The target is the ribosome assembly RNA-binding protein YhbY from Eubacteriales.

Target sequence: MINGKQRAMLRKMGNRLDPTIQIGKGGINENVINEARRELFDKELVKISVLRNVPESTKQISDEIARQTGAEVVQVIGRKFVLYKRNEEEPIIML

Starting nanobody, numbered sequentially along the chain: QVQLQESGGGLVQPGGSLRLSCAASGTFFAIITMGWYRQAPGKERELVASITAAGKTKYAESVEGRFTISRDNVKNTLYLQMNSLKPEDTAMYYCRDRVYDSWGQGTQVTVSS

Predicted structure:
């Protein structure tokens, strides 16, 4: 679990991220989860966007993907969210 | 925006040495793993060396013992000391920010007699 100082740093880093995963009408599926897991393993930090045609709220989607990937939600802004997961074998960000 | 600028490449004879530098700005350099990659003509880009914020290093087998990666967290600069250069080391060398997946423009290293 990241503390408040670590979360603040991750939010600053996240502000400069571009989304690399988009969630469309198909919602959360195995492909989205696998892509999120791969991105988190490779970079520890990923920004995901939710298309306007998705009926679930961005917060609901972020909480669910975070739960399935073992990640933490760093921020939710509009229709975008940032996830963080420490790579325990080879940490990339020193918090 | 993240900006990475490589320098220090050139033409050298086999057995020679070069020191590459990568100046970084717009990133969280002091807390992010950084790396050097290279791409020879007709080949895929490959990892040469990486270094964590804490200083832990990893090297490709083909360069281990000859290349040394280092970082200066005050100057936000990544280095690659290349010794005992071989023609096989000829490639465009790139600096990479691991988190933002940002790459520099590259610096050419050519090893030929």
């Amino acid at each position: 679990m990241i503390n408040g100082k670590q979360r603040a740093m991750l939010r600053k880093m996240g502000n400069r991220l571009d989304p690399t995963i988009q969630i469309g009408k198909g919602g959360i599926n195995e492909n989205v989860i696998n892509e999120a897991r791969r991105e988190l393993f490779d970079k520890e930090l990923v920004k995901i966007s939710v298309l306007r045609n998705v009926p679930e709220s961005t917060k609901q989607i972020s909480d669910e993907i975070a739960r399935q990937t073992g990640a933490e939600v760093v921020q939710v802004i509009g229709r975008k969210f940032v996830l963080y997961k420490r790579n325990e074998e080879e940490p990339i960000i020193m918090l | 925006q993240v900006q990475l600028q490589e320098s220090g490449g050139g033409l050298v004879q086999p057995g020679g040495s070069l020191r590459l530098s990568c100046a970084a700005s717009g990133t969280f350099f002091a807390i992010i793993t950084m790396g050097w990659y290279r791409q020879a003509p007709g080949k895929e880009r490959e990892l040469v060396a990486s270094i964590t914020a804490a200083g832990k290093t990893k090297y490709a087998e083909s360069v281990e013992g000859r290349f040394t990666i280092s970082r200066d967290n005050v100057k936000n600069t990544l280095y690659l000391q290349m010794n005992s250069l071989k023609p096989e080391d000829t490639a465009m060398y790139y600096c990479r920010d691991r988190v933002y997946d940002s790459w520099g423009q590259g610096t050419q290293v050519t090893v030929s007699s």

Every structure and binding outcome here is computed rather than measured.

## Candidate 1: S50D, A54K, D101E

In CDR2, S50 grazes target E90 and A54 grazes target M94, while D101 in CDR3 forms a salt bridge with target K43. Under these mutations, the predicted interface is about as strong as before, so the starting design remains the incumbent. D50 makes no lasting contact, K54 leans on M94 and E101 keeps the bridge, but binder Y100 loses its packing against target M13. Gains and losses may cancel.

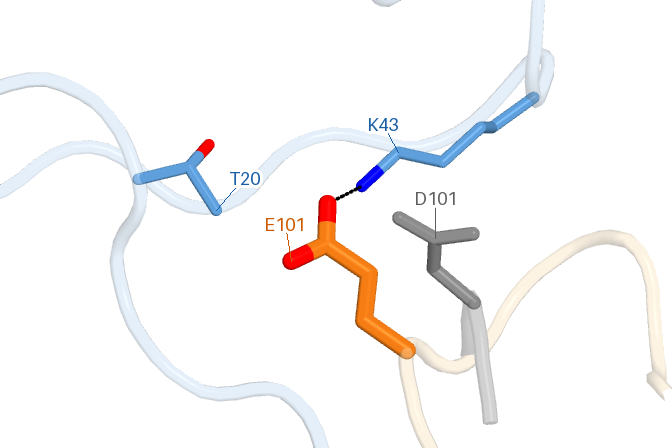
D101E beside target T20 and K43, with the old side chain gray, the new one orange and target residues blue. Each close-up shows one of several predicted models, with close polar atoms joined by dashes; the description keeps to bonds found in a majority of the models.

## Candidate 2: T33S, Y100E, D101N

T33 in CDR1 hydrogen-bonds to target I92, Y100 in CDR3 covers target M13, R16 and L17, and D101 pairs with target K43. Together, the mutations greatly weaken predicted affinity. S33 keeps its contacts, but E100 and N101 only skim the target. Losing both the ring and the salt bridge is the likely cost.

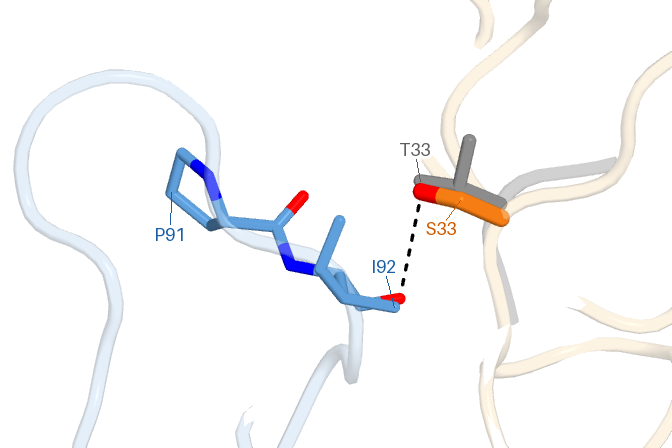
T33S beside target P91 and I92.

## Candidate 3: Y100W

Besides covering its patch, Y100 hydrogen-bonds to the backbone of target M13. In the model, Y100W disfavors binding. Tryptophan covers the same residues but bonds to the backbone of target R16 instead. The larger ring may sit less well in this version of the loop.

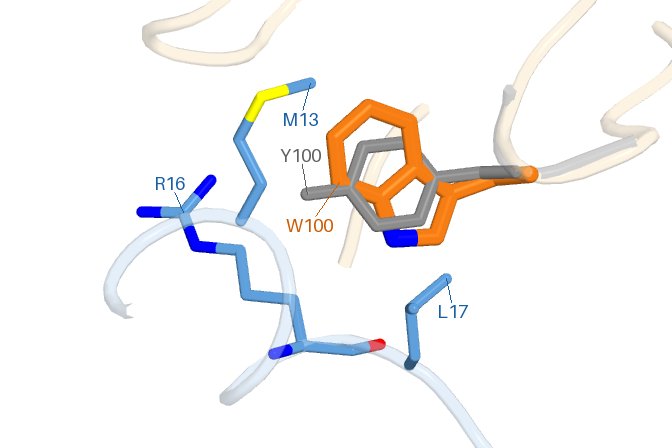
Y100W with target M13, R16 and L17.

## Candidate 4: G26Q, I31W, I32F

In CDR1, G26 makes a backbone hydrogen bond to target R16, I31 rests against target M9, M13 and M94, and I32 brushes target M13 and I92. Against the incumbent, this candidate is predicted to be worse. F32 settles against target M13 and I93, but Q26 loses its bond, W31 loses packing with M94, and binder D101 loses its salt bridge. The added bulk may shift the loop.

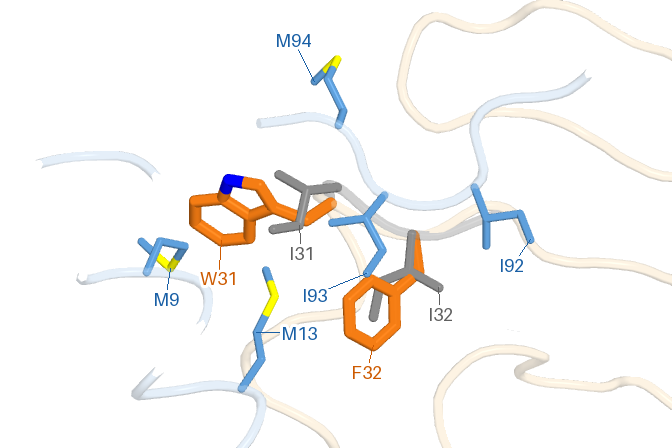
I31W and I32F with target M9, M13, I92, I93 and M94.

## Candidate 5: F28W, T52I

F28 in CDR1 lies against helical target residues M9, K12 and M13, and T52 in CDR2 grazes target P91. Predicted binding under this pair is severely impaired. I52 remains peripheral, while W28 loses M9. Poor ring fit is plausible, though the pair does not isolate it.

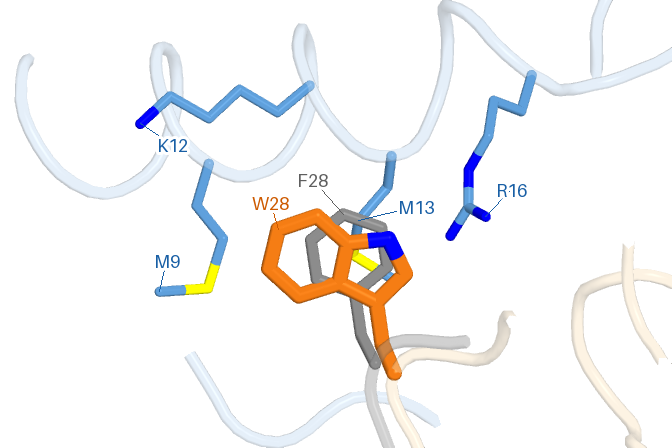
F28W with target M9, K12, M13 and R16.

## Candidate 6: F28G

This mutation removes the ring that spans target M9, K12 and M13. The computed outcome, relative to the incumbent, is a large loss. G28 has no lasting contact, binder G26 loses its hydrogen bond, and binder I31 trades target M13 for I93. The ring probably both buries nonpolar surface and positions CDR1.

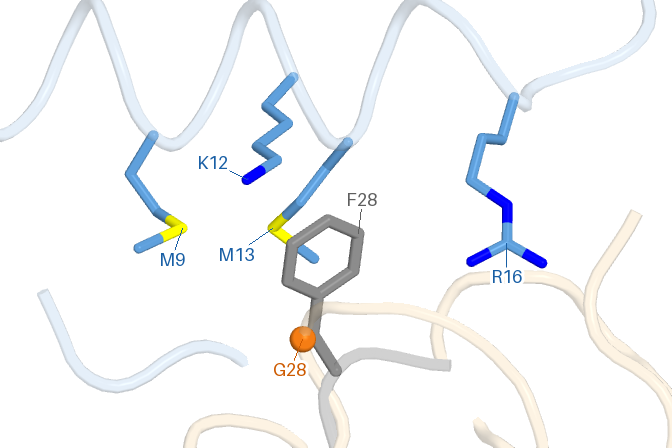
F28G with target M9, K12, M13 and R16.

## Candidate 7: A30V, K58S

A30 in CDR1 brushes target M94, and K58 in CDR2 forms a salt bridge with target E90. Under these mutations, the modelled interface becomes weaker. V30 adds no packing, and S58 loses contact. Removing the charge is the likelier cause, even though binder R98 now pairs with E90.

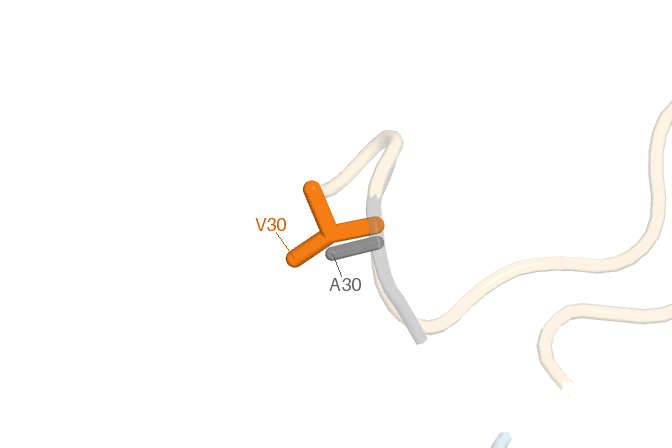
A30V, with no target residue close enough to be drawn.

## Candidate 8: F28R

Arginine replaces the phenyl ring lying on target M9, K12 and M13. Predicted affinity drops sharply. R28 retains packing only with M13 and brings a positive charge close to K12, so repulsion probably compounds the lost nonpolar contact.

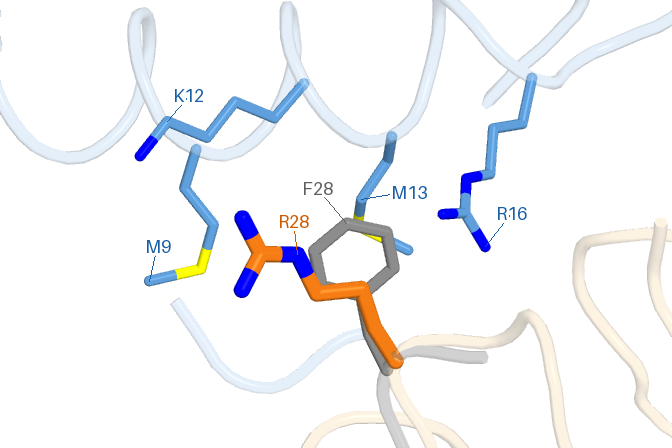
F28R with target M9, K12, M13 and R16.

## Candidate 9: F28L, K58R, V99I

F28 covers the target helix, K58 pairs with target E90, and V99 in CDR3 nestles among target M13, L45 and I93. This combination strongly disfavors binding in the model. R58 keeps the bridge and I99 trades L45 for target I92, but L28 reaches only M13. Given the earlier results, the missing ring is the main suspect.

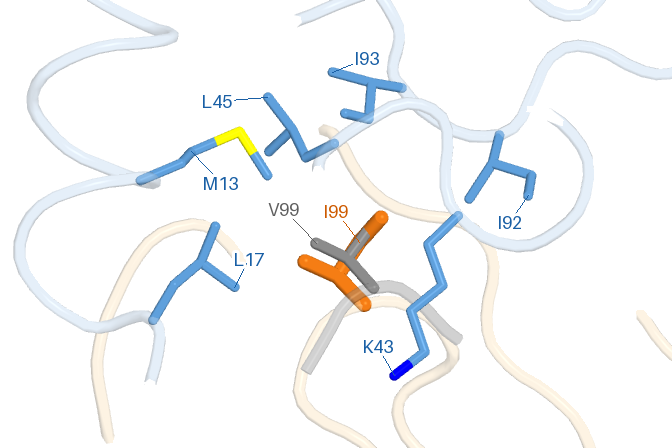
V99I with target M13, L17, K43, L45, I92 and I93.

## Candidate 10: Y100D

Y100 supplies a backbone-directed hydrogen bond and a broad face against target M13, R16 and L17. Compared with the incumbent, Y100D is predicted to be worse. Aspartate loses the bond and only skims R16 and L17. A negative charge near R16 apparently cannot replace aromatic packing.

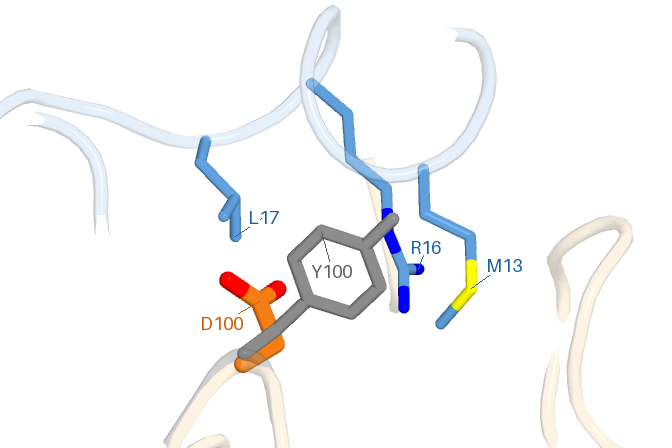
Y100D with target M13, R16 and L17.

## Candidate 11: K58R, R98Y, V99P

K58 pairs with target E90. In CDR3, R98 touches target I92 and hydrogen-bonds to the backbone of target D42, while V99 contacts target M13, L45 and I93. Predicted binding under these mutations is improved, and all three enter the incumbent.

R58 adds packing to its salt bridge, and binder T52 and K56 also engage E90. Y98 keeps I92 but loses the hydrogen bond, and P99 trades L45 for I92. Tighter contact around E90 and a stiffer CDR3 could both contribute, but neither is isolated.

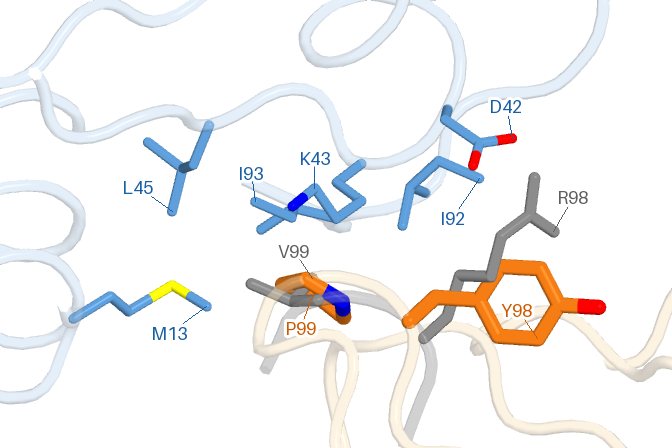
V99P and R98Y with target M13, D42, K43, L45, I92 and I93.

## Candidate 12: D101V

In the new incumbent, D101 rests against target K43 without a salt bridge. The predicted outcome for D101V is a loss. Valine still touches K43, so the contacts do not explain the result. A branched, nonpolar group may suit this charged spot poorly.

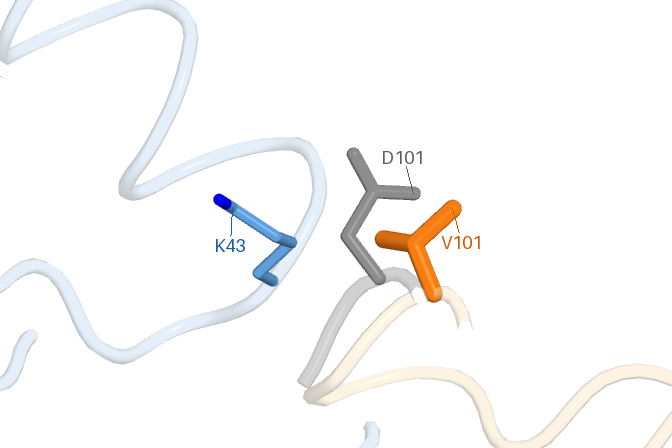
D101V beside target K43.

## Candidate 13: F28I

F28 now contacts target R16 as well as M9, K12 and M13. Under F28I, the modelled interface becomes far weaker. Isoleucine keeps only M9 and K12, and binder Y98 loses target I92. Nonpolar character alone seems insufficient without the flat ring's reach.

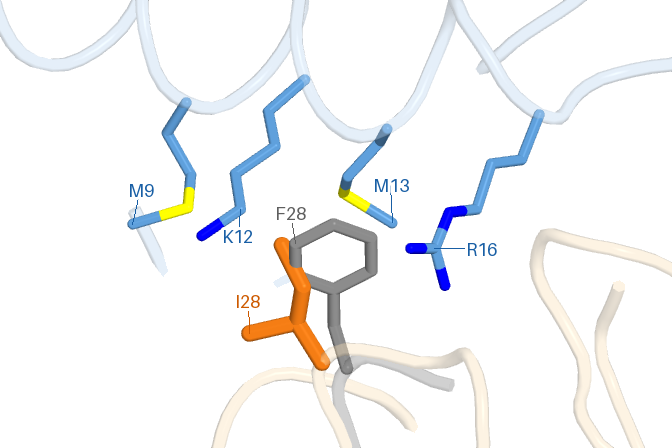
F28I with target M9, K12, M13 and R16.

## Candidate 14: I31W, T33M

I31 lies against target M9 and M94, and T33 bonds to the backbone of target I92 through both its backbone and its side chain. The pair greatly weakens predicted affinity. W31 adds target L95 and M33 adds target E90, but the side-chain hydrogen bond disappears, and binder T52, K56 and Y98 lose contacts. The bulkier residues may displace their neighbors.

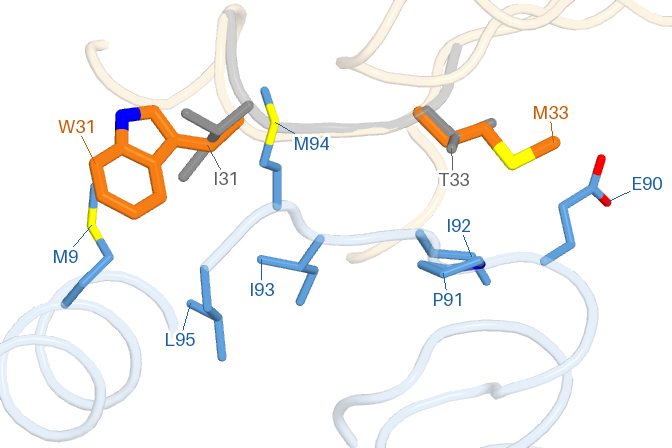
I31W and T33M with target M9, E90, P91, I92, I93, M94 and L95.

## Candidate 15: I31K, Y100W

I31 touches target M9 and M94 and pairs with the M94 backbone, while Y100 covers target M13, R16 and L17. In the model, these mutations favor binding, and both join the incumbent.

K31 preserves the contacts, probably through its long aliphatic stem, and this time W100 keeps the hydrogen bond to M13. Binder G26 releases R16, which gains contacts with binder Q3, D97 and S102. Since Y100W alone was unfavorable earlier, its effect may depend on K31 or the altered CDR3.

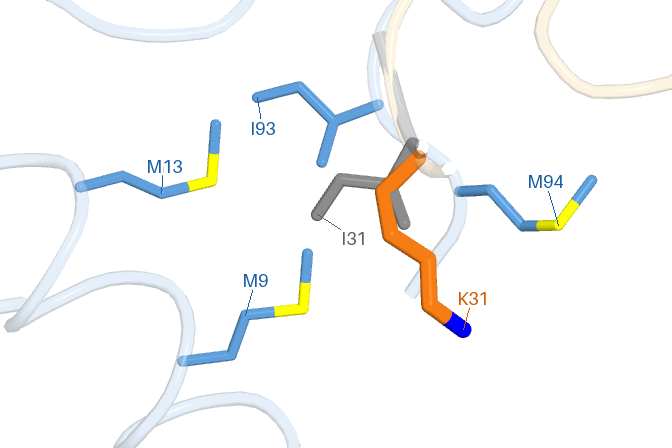
I31K with target M9, M13, I93 and M94.

## Candidate 16: D101S

D101 still rests against target K43. Against the incumbent, D101S is predicted to be better, and it is kept. Serine only grazes K43, and binder Y98 loses target I92, so the contacts offer no explanation. A small polar residue may be easier to accommodate here.

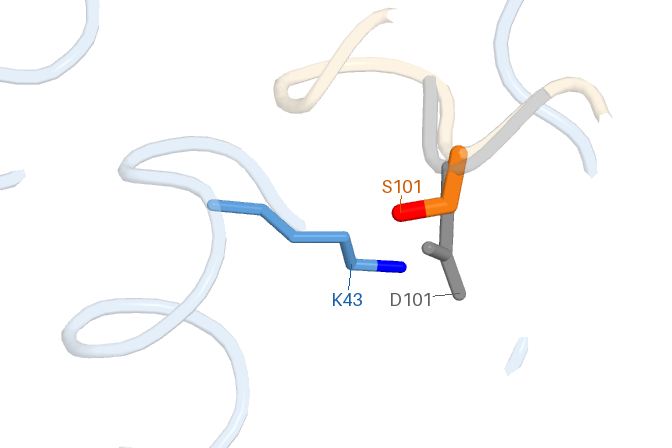
D101S beside target K43.

## What the target wants

The best design carries I31K, K58R, R98Y, V99P, Y100W and D101S. It is predicted to bind far better than the start, with a confidently modelled interface.

Final sequence: QVQLQESGGGLVQPGGSLRLSCAASGTFFAKITMGWYRQAPGKERELVASITAAGKTRYAESVEGRFTISRDNVKNTLYLQMNSLKPEDTAMYYCRDYPWSSWGQGTQVTVSS

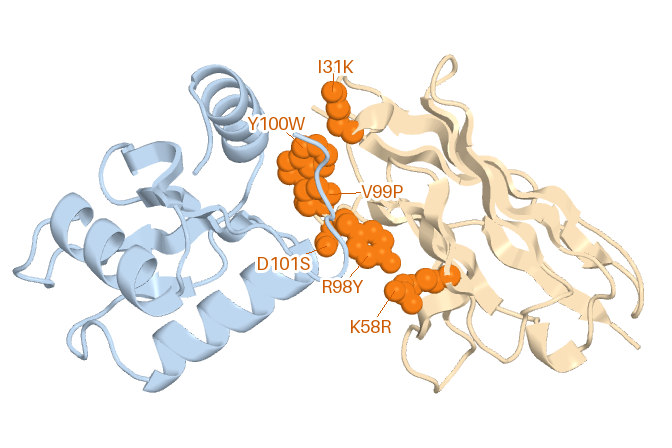
The final complex, with the target pale blue, the binder pale orange and the changed side chains as orange spheres.

The predictions favor phenylalanine at binder position 28, against target M9, K12 and M13; every candidate replacing it fares far worse. They also favor an aromatic residue at 100 over target M13, R16 and L17, with compact P99 against target M13, I92 and I93.

Binder positions 31 and 33 pair with the backbone of target M94 and I92. Isoleucine or lysine suits 31, and a small hydroxyl side chain appears to suit 33. Around this core, the models favor complementary charges: binder K56 and R58 at target E90, binder R96 at target D42, and binder D97 at target R16. In the final setting, serine is preferred at 101.

The predictions argue against acids at 100, valine at 101 and positive charge near target K12. Less certainly, because these changes came in combinations, they also discourage bulky residues at 31 to 33 and removing the charge at 58.